# Nanobody replacements against a DUF2188 domain-containing protein

The target is a DUF2188 domain-containing protein.

Target sequence: MGKNQWVSPRNGKWAVHGEGNSRDTKLFDTRAEAEDFARTIAKNQKSERIVQKRNGQIASKDSYGNDPCPPKDTEH

Starting nanobody sequence: QVQLVEYGGGSVQAGGYLRLSCVASGSTSSILQMGWYRQAPGKERELVASIFSGVGTNYADSVKGRFTISRDNAKNTVYLQMNSLKPEDTAVYYCAALARGYYYFKYWGQGTQVTVSS

Modelled complex:
Amino acid sequence: MGKNQWVSPRNGKWAVHGEGNSRDTKLFDTRAEAEDFARTIAKNQKSERIVQKRNGQIASKDSYGNDPCPPKDTEH
Amino acid sequence: QVQLVEYGGGSVQAGGYLRLSCVASGSTSSILQMGWYRQAPGKERELVASIFSGVGTNYADSVKGRFTISRDNAKNTVYLQMNSLKPEDTAVYYCAALARGYYYFKYWGQGTQVTVSS
Repeated sequence: MGKNQWVSPRNGKWAVHGEGNSRDTKLFDTRAEAEDFARTIAKNQKSERIVQKRNGQIASKDSYGNDPCPPKDTEH
Repeated sequence: QVQLVEYGGGSVQAGGYLRLSCVASGSTSSILQMGWYRQAPGKERELVASIFSGVGTNYADSVKGRFTISRDNAKNTVYLQMNSLKPEDTAVYYCAALARGYYYFKYWGQGTQVTVSS
């Protein structure tokens, strides 16, 4: 399995980064764009995509591995 | 497994400055992100600033340009430099950590009071 992919706020923009990496992979203007980009990576690496809210809490966690994680951690 | 201790709170007059620090101990290699939250009486706890790996920062709109978060990974310490303080910044400030295996800020300090008087 590859690294889990995080979508996190960055002062009005949204970053995608691999868990444990020291740098962001890419910045986007919207959360939706970052989510789509992170989903592609997580699917390719059979890992999870974790999306943070602006307040730091987790909005969603989706698994793209062999044992999909149900969306019980999702918040609006 | 992770303990957080805040330092640097206190009372200042409006326009003043304070620097908060938060020292993490325990299983600190598991920490993915750190942040500062604050809670004023009768209000919900709100994110002030967060930092990913020392460079990926995010700020609440109300503190942008006045507060700066930074992290010293070698010392497992996160800082909040608070400039141009306003009475509205009066709150208990909490250090928080998001650790691997958890998808929420699991670990919290006891909080430190910041009071800004006019």

All structures here are computed, so every effect on binding is a prediction rather than a measurement.

## Threonine in place of Asn58, serine in place of Tyr104

How do these replacements in the binder's CDR2 and CDR3 loops fare together?

The design scores below the starting nanobody. Asn58 rests against the target's Pro9 and hydrogen-bonds to its Asn11 backbone, whereas threonine bonds to the Pro9 backbone. Position 104 only grazes the target's Ile58 either way. The lost Asn11 bond may matter, but neither replacement is tested alone.

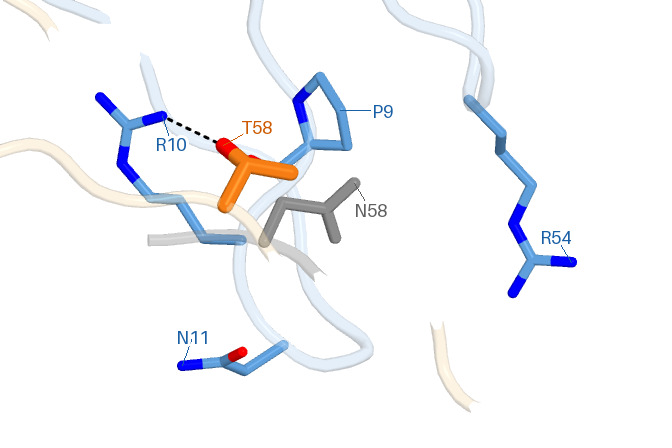
Threonine (orange) in place of Asn58 (gray), with target residues Pro9, Arg10, Asn11 and Arg54 in blue. Each close-up shows one of several predicted models, with close polar atoms joined by dashes; a bond that most other predictions lack is treated as absent in the text.

## Aspartate in place of Tyr103

What happens when this CDR3 ring becomes a short acid?

The design comes out far behind the start. Tyr103 lies against the target's Trp6, Ile50, Ile58 and Lys61 and hydrogen-bonds to its Glu48. With aspartate, no reliable binding arrangement emerges, plausibly because this largely nonpolar patch loses its cover.

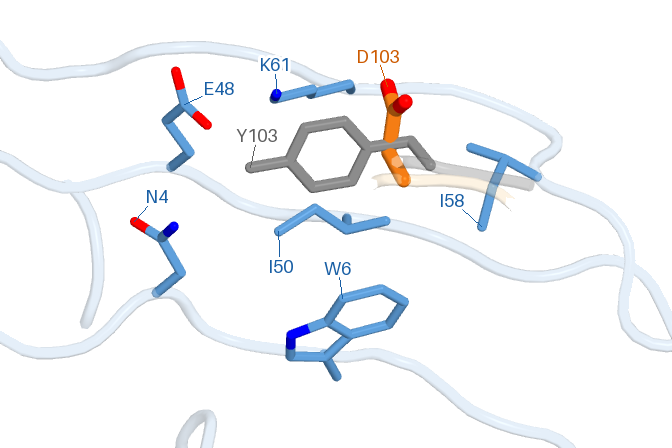
Aspartate in place of Tyr103, with the target's Trp6, Glu48, Ile50, Ile58 and Lys61.

## Tyrosine in place of Gly56

How does a tyrosine at this CDR2 position compare?

It scores far below the start. The binder's Gly56 only brushes the target's Arg10, and with tyrosine the nanobody cannot be placed with confidence. The ring may be too bulky here, though no contacts establish that.

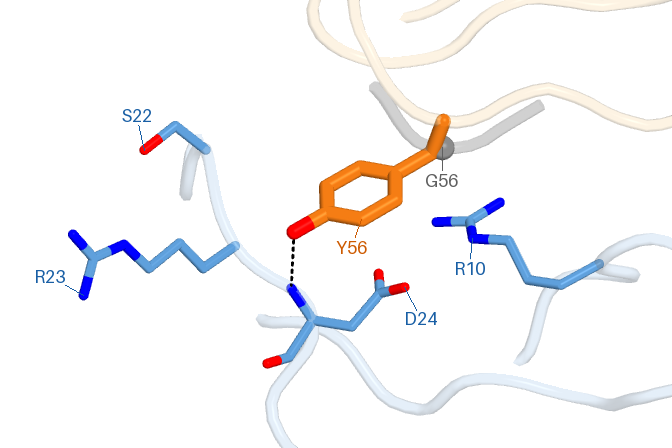
Tyrosine in place of the binder's Gly56, with the target's Arg10, Ser22, Arg23 and Asp24.

## Lysine in place of Arg100, phenylalanine in place of Tyr103

What do two conservative CDR3 replacements do?

The pair falls behind the start in the prediction. Arg100 forms a salt bridge with the target's Glu19, which lysine scarcely reaches. Phenylalanine keeps contact with the target's Ile58 and Lys61, but loses its Trp6 and Ile50 and has no hydroxyl for its Glu48. Either set of losses could be responsible.

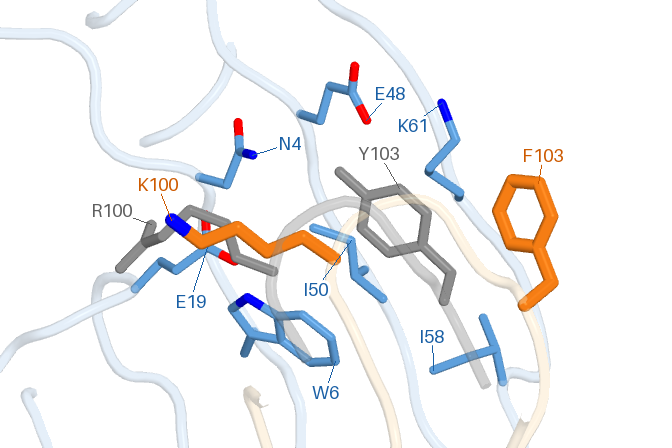
Lysine in place of Arg100 and phenylalanine in place of Tyr103, with the target's Glu19, Glu48, Ile58 and Lys61.

## Leucine in place of Gly56

Where does a leucine in CDR2 leave the design?

It scores above the start and becomes the best design so far, so Leu56 is carried forward. Where glycine offers almost no contact, leucine settles against the target's His17, Ser22 and Arg23, probably filling unused space. Its neighbors adjust: Phe52 moves from the target's Arg10 to its Trp6, and Ser53 gains a hydrogen bond to the target's Asn21 backbone.

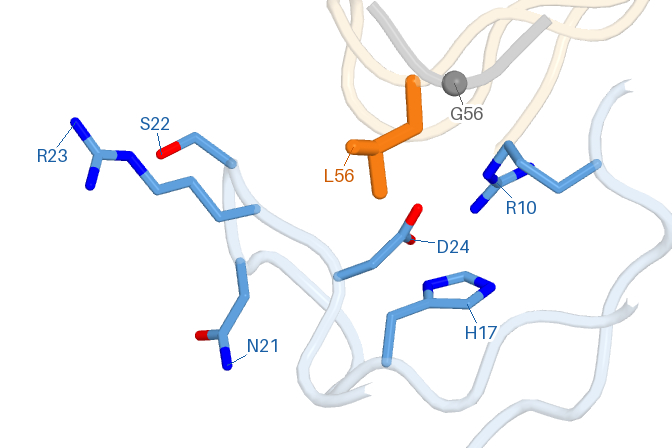
Leucine in place of the binder's Gly56, with the target's Arg10, His17, Ser22 and Arg23.

## Histidine in place of Phe52, leucine in place of Tyr104

What follows from exchanging one ring in CDR2 and another in CDR3?

The design scores below the best design so far. Histidine adds a hydrogen bond to the target's His17 but gives up phenylalanine's contact with its Trp6. Position 104 stays at the fringe, beside the target's Gln57 and Ile58. That suggests, without proving, that the smaller, more polar ring at 52 is the cost.

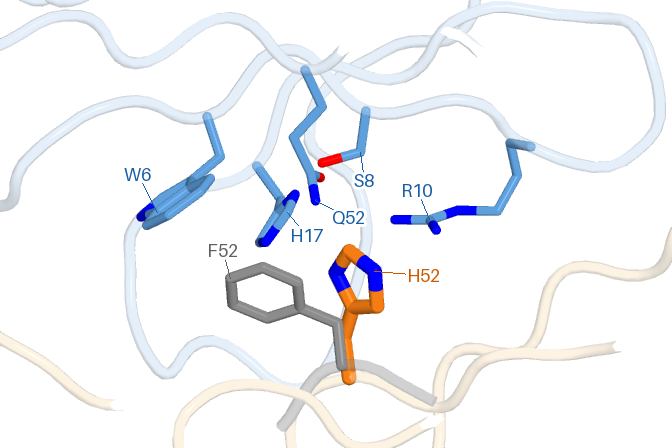
Histidine in place of Phe52, with the target's Trp6, Arg10 and His17.

## Arginine in place of Tyr102, aspartate in place of Tyr103

How does the design respond when two adjacent CDR3 tyrosines become charged residues?

It comes out ahead, and both replacements join Leu56 in the best design so far. Asp103 trades tyrosine's contacts for a salt bridge with the target's Lys61, while position 102 has no lasting contact before or after. Tyr104 now covers the target's Trp6, Ile50 and Ile58 and hydrogen-bonds to its Glu19, although the binder's Phe105 loses its contacts.

Aspartate alone scores far below the starting nanobody, so context matters. Tyr104 appears to take over the nonpolar patch, a shift that Arg102, Leu56 or both may permit.

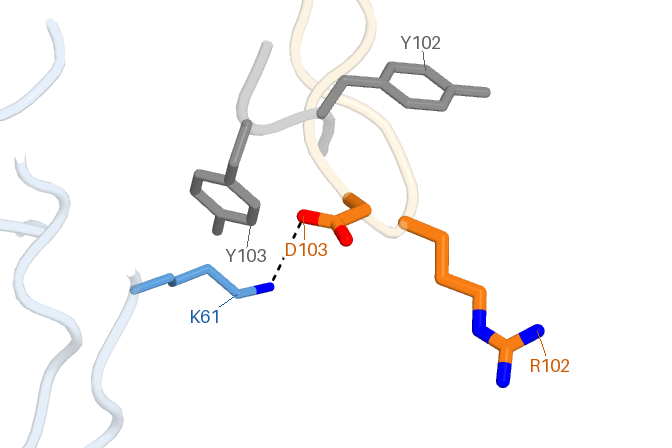
Arginine in place of Tyr102 and aspartate in place of Tyr103, with the target's Lys61 and the old binder laid onto the new pose.

## Leucine in place of Tyr104

What does leucine do at this position in the rearranged CDR3?

It scores about level with the best design so far, which keeps Tyr104. Tyrosine hydrogen-bonds to the target's Asn4 and Glu19 and lies against its Trp6, Ile50, Ile58 and Lys61. Leucine retains only Trp6 and Ile50, suggesting that covering those two supplies much of this position's value.

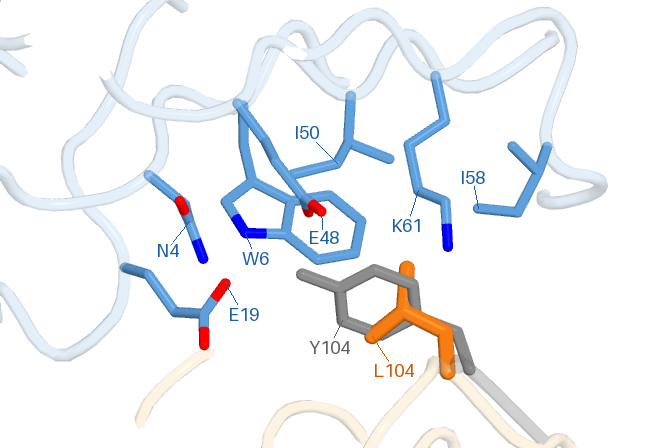
Leucine in place of Tyr104, with the target's Asn4, Trp6, Glu19 and Ile50.

## Tyrosine in place of Leu56, leucine in place of Lys106

How does a larger side chain in CDR2 combine with one less charge in CDR3?

The design lands far behind the best design so far. Tyrosine loses leucine's contact with the target's His17, but reaches its Arg10 and Asp24 and bonds to its backbone at Ser22 and Asp24. Leu106 leans on the target's Gln57, which lysine only skims. These added contacts do not explain the drop, though tyrosine at 56 also fares poorly in the starting nanobody.

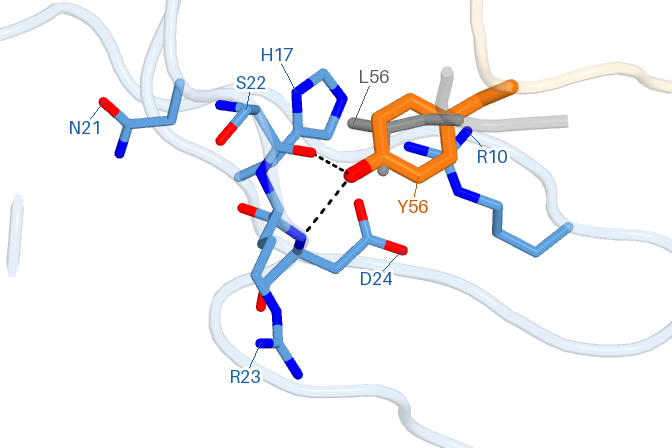
Tyrosine in place of Leu56, with the target's Arg10, His17, Ser22, Arg23 and Asp24.

## Tyrosine in place of both Phe52 and Asn58

What is the effect of two new tyrosines in CDR2?

The design scores far below the best design so far and yields no trustworthy complex. Phe52 had sat against the target's Trp6 and His17, and Asn58 against its Pro9 and Arg10, with a bond to its Asn11 backbone. Either site may lack room for a larger side chain.

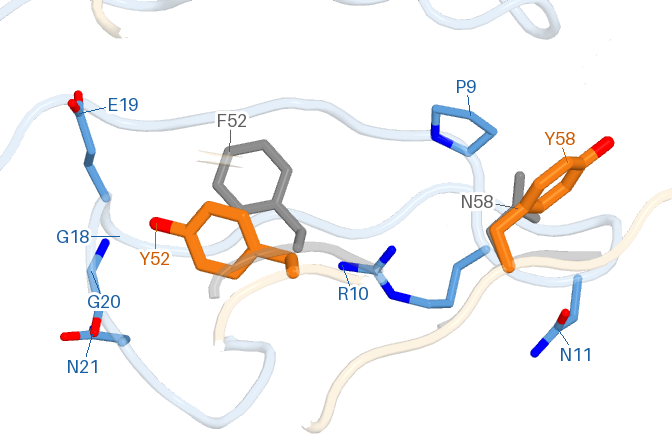
Tyrosine in place of Phe52 and Asn58, overlaid on the earlier pose, with the target's Pro9, Arg10, Asn11 and Glu19.

## Isoleucine in place of Leu32, phenylalanine in place of Tyr104

How do close chemical relatives in CDR1 and CDR3 fare?

They come out far behind the best design so far, with no dependable placement on the target. Leu32 had touched the target's Trp6 and Glu19, as had Tyr104. Since leucine at 104 manages without a hydroxyl, that loss alone seems an unlikely cause. Isoleucine's branching near the backbone may contribute, but it is not tested separately.

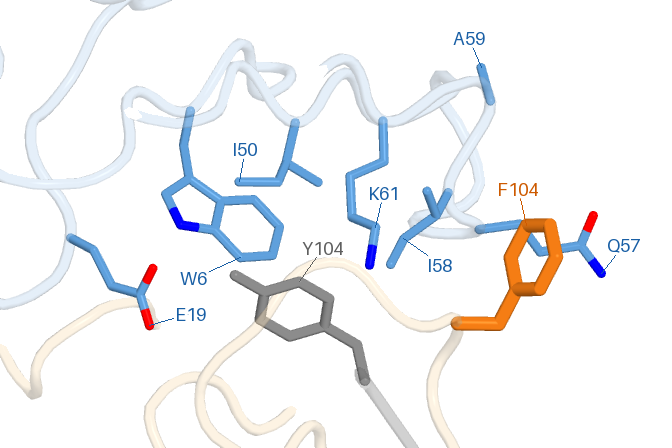
Phenylalanine in place of Tyr104, overlaid on the earlier pose, with the target's Trp6, Glu19, Ile50 and Ile58.

## Serine in place of Tyr59

What happens when this CDR2 side chain shrinks to serine?

The design scores far below the best design so far, and its position on the target is uncertain. Tyr59 bonds to the target's Asn11 through its own backbone, which serine could also do, so the contacts leave the result unexplained. The ring may help support the nanobody's local structure.

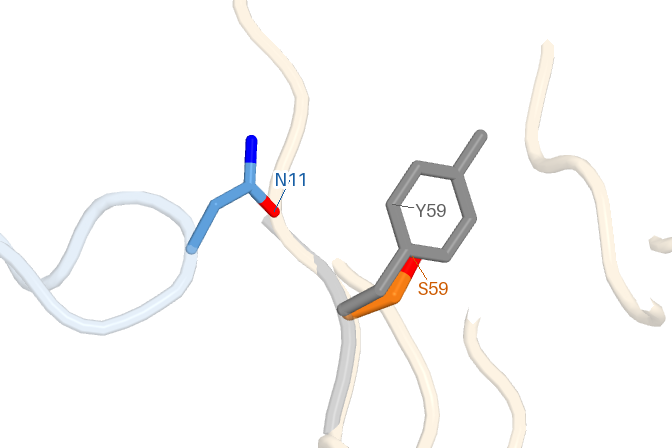
Serine in place of Tyr59, overlaid on the earlier pose, with the target's Asn11.

## Asparagine in place of Leu56

How does a polar side chain of similar size compare at this CDR2 position?

It falls far behind in the prediction, and no convincing complex forms. Leucine had nestled against the target's His17, Ser22 and Arg23. Taken with glycine and tyrosine, asparagine suggests that this site favors a side chain both moderate in size and nonpolar.

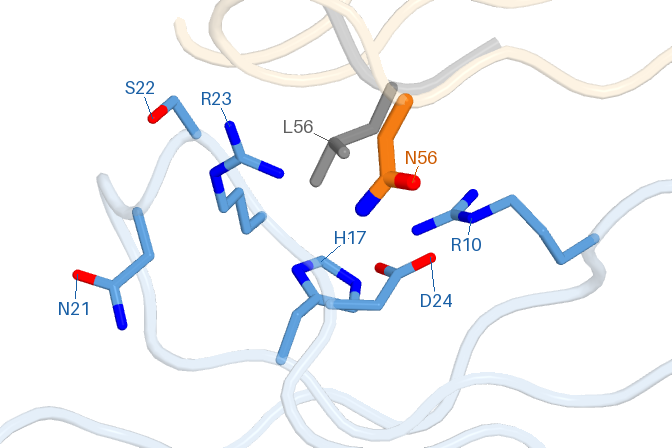
Asparagine in place of Leu56, overlaid on the earlier pose, with the target's His17, Ser22 and Arg23.

## Leucine in place of Gly101

What comes of giving this CDR3 glycine a side chain?

The design scores above the best design so far, and Leu101 is carried forward. Neither residue touches the target consistently. Elsewhere, Tyr104 adds packing against the target's Glu19, and the binder's Thr57 backbone bonds to the target's Asn11. Any benefit is presumably indirect, perhaps because leucine restricts a flexible loop.

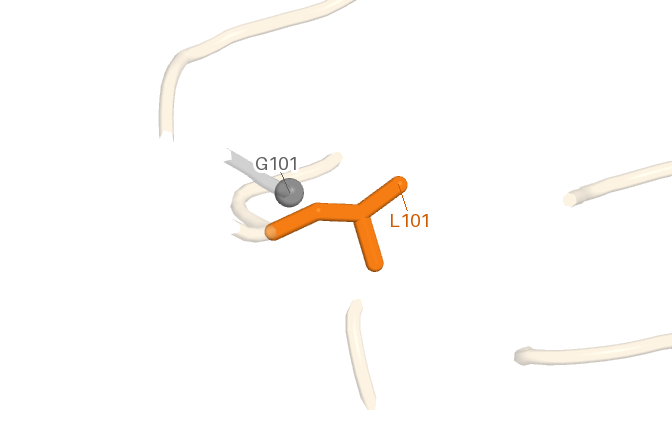
Leucine in place of Gly101, with no target residue near enough to be drawn.

## Leucine in place of Phe52

How does this CDR2 position respond to a nonpolar side chain without a ring?

The design comes out far behind the best design so far. Phenylalanine spans the target's Trp6 and His17, whereas leucine reaches only His17. Histidine at 52 loses the same contact, supporting the inference that this position needs to bridge both target rings.

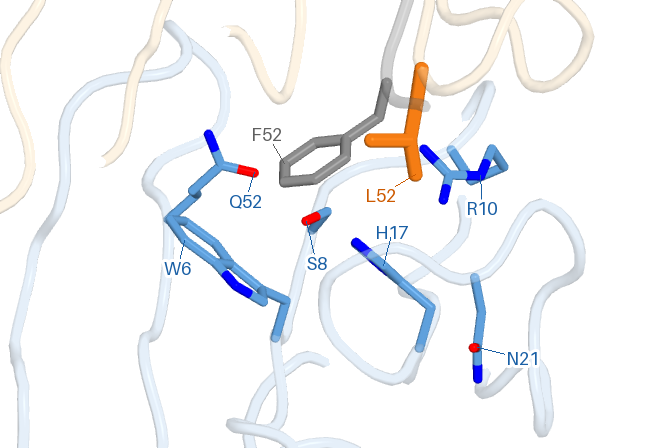
Leucine in place of Phe52, with the target's Trp6, Ser8 and His17.

## Histidine in place of Tyr104

What does a smaller, more polar ring do here in CDR3?

It scores far below the best design so far. Histidine holds no stable contact, forfeiting tyrosine's bonds to the target's Asn4 and Glu19 and its cover of the target's Trp6, Ile50, Ile58 and Lys61. Histidine probably suits that nonpolar surface poorly, and a new salt bridge from Arg100 to the target's Glu48 does not compensate.

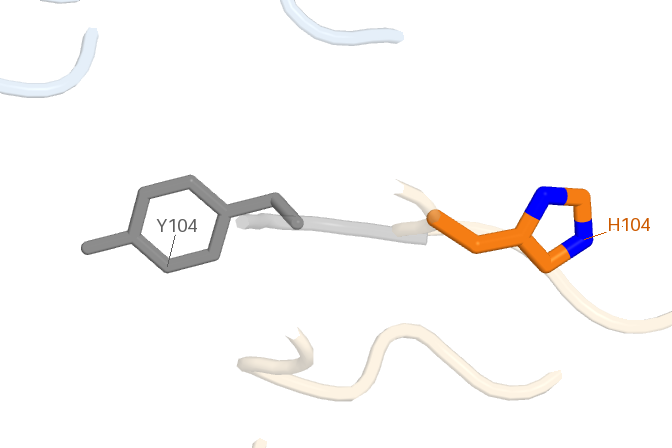
Histidine in place of Tyr104, with the old binder laid onto the new pose and no target residue close enough to draw.

## Glycine in place of Ser53, tyrosine in place of Arg102

What results from trimming a CDR2 side chain while restoring a CDR3 tyrosine?

The design ends up far behind the best design so far, without a credible binding arrangement. Ser53 had bonded to the target's Asn21 backbone, while Arg102 had no regular partner on the target. Losing that bond, loosening CDR2 or reshaping CDR3 could each contribute.

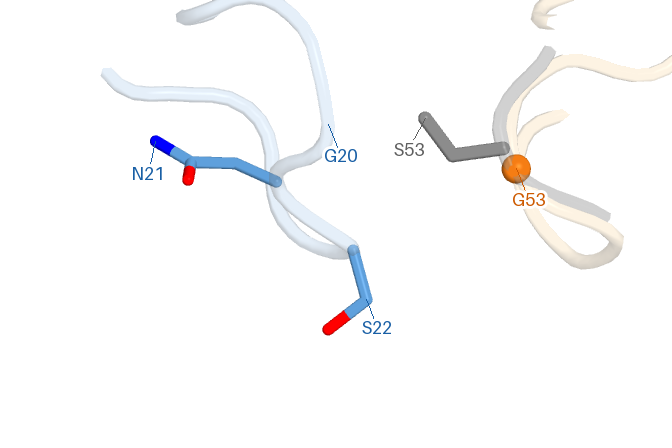
Glycine in place of Ser53, overlaid on the earlier pose, with the target's Gly20, Asn21 and Ser22.

## Valine in place of Tyr104

Where does a short, branched side chain in CDR3 leave the prediction?

The design scores below the best design so far. Of tyrosine's partners, valine keeps only the target's Trp6, while Arg100 gains a salt bridge to the target's Glu48. Leucine, which scores level in an earlier design, also reaches the target's Ile50, so valine may simply be too short.

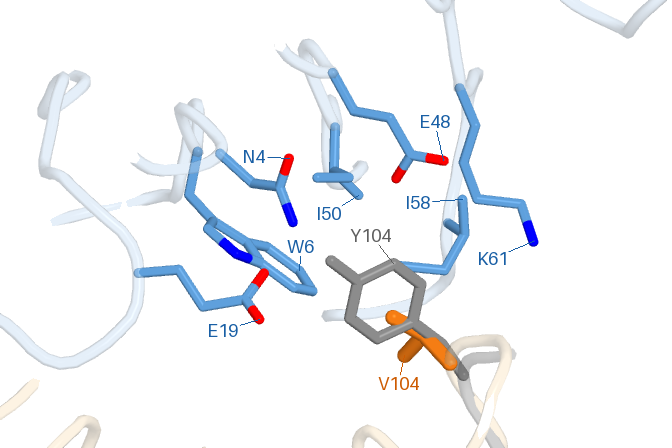
Valine in place of Tyr104, with the target's Trp6, Glu19, Ile50 and Ile58.

## Phenylalanine in place of Leu98, valine in place of Tyr104

How does that valine fare alongside a larger residue elsewhere in CDR3?

The pair comes out far behind the best design so far. Phe98 keeps leucine's contact with the target's Trp6 and adds its Ile58, while Val104 again touches only Trp6. Asn58 also loses the target's Arg10. The drop exceeds that for valine alone, so phenylalanine seems to add a cost despite its extra contact.

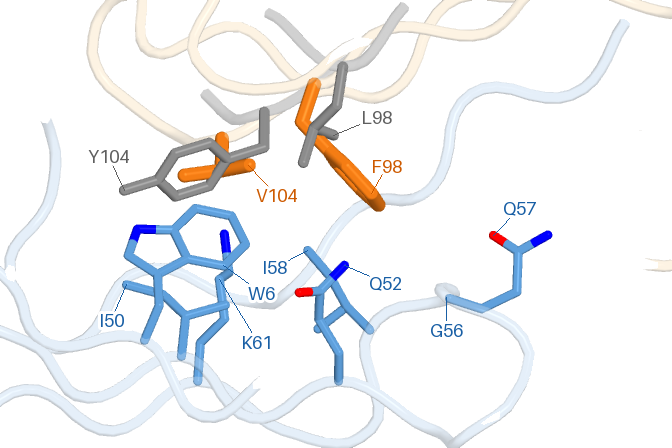
Phenylalanine in place of Leu98 and valine in place of Tyr104, with the target's Trp6, Ile50 and Ile58.

## The resulting design and what the target favors

The best design overall has leucine in place of Gly56 and Gly101, arginine in place of Tyr102 and aspartate in place of Tyr103. It scores far above the start, and its interface is predicted with confidence.

Final sequence: QVQLVEYGGGSVQAGGYLRLSCVASGSTSSILQMGWYRQAPGKERELVASIFSGVLTNYADSVKGRFTISRDNAKNTVYLQMNSLKPEDTAVYYCAALARLRDYFKYWGQGTQVTVSS

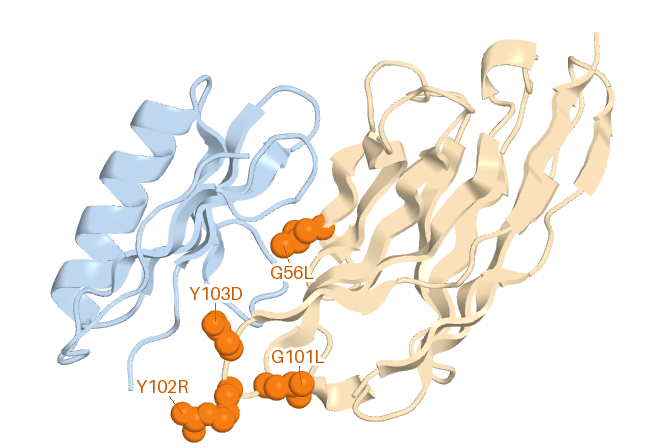
The final complex, with the target pale blue, the binder pale orange and side chains that differ from the start as orange spheres.

The predictions favor nonpolar cover around the target's Trp6. The binder supplies it with Leu98, with Phe52 bridging to the target's His17, and with a side chain at 104 that also reaches the target's Ile50: tyrosine, or about equally leucine where tested. A medium-sized nonpolar residue at 56 suits the target's His17, Ser22 and Arg23.

Around this core, the favored design pairs Arg100 with the target's Glu19 and Asp103 with its Lys61, while Ser53 and Asn58 hydrogen-bond to the target's backbone. Asp103 comes out ahead only in the company of Arg102 and Leu56, with Tyr104 covering the nonpolar patch. Leu101 and the ring of Tyr59 are also favored, possibly for shaping the binder itself.

The predictions disfavor tyrosine or asparagine at binder position 56, leucine at 52, serine at 59, and histidine or valine at 104. They also caution against adding bulk merely to gain contacts, since designs with new rings at 56 or 98 touch more of the target there yet score far lower.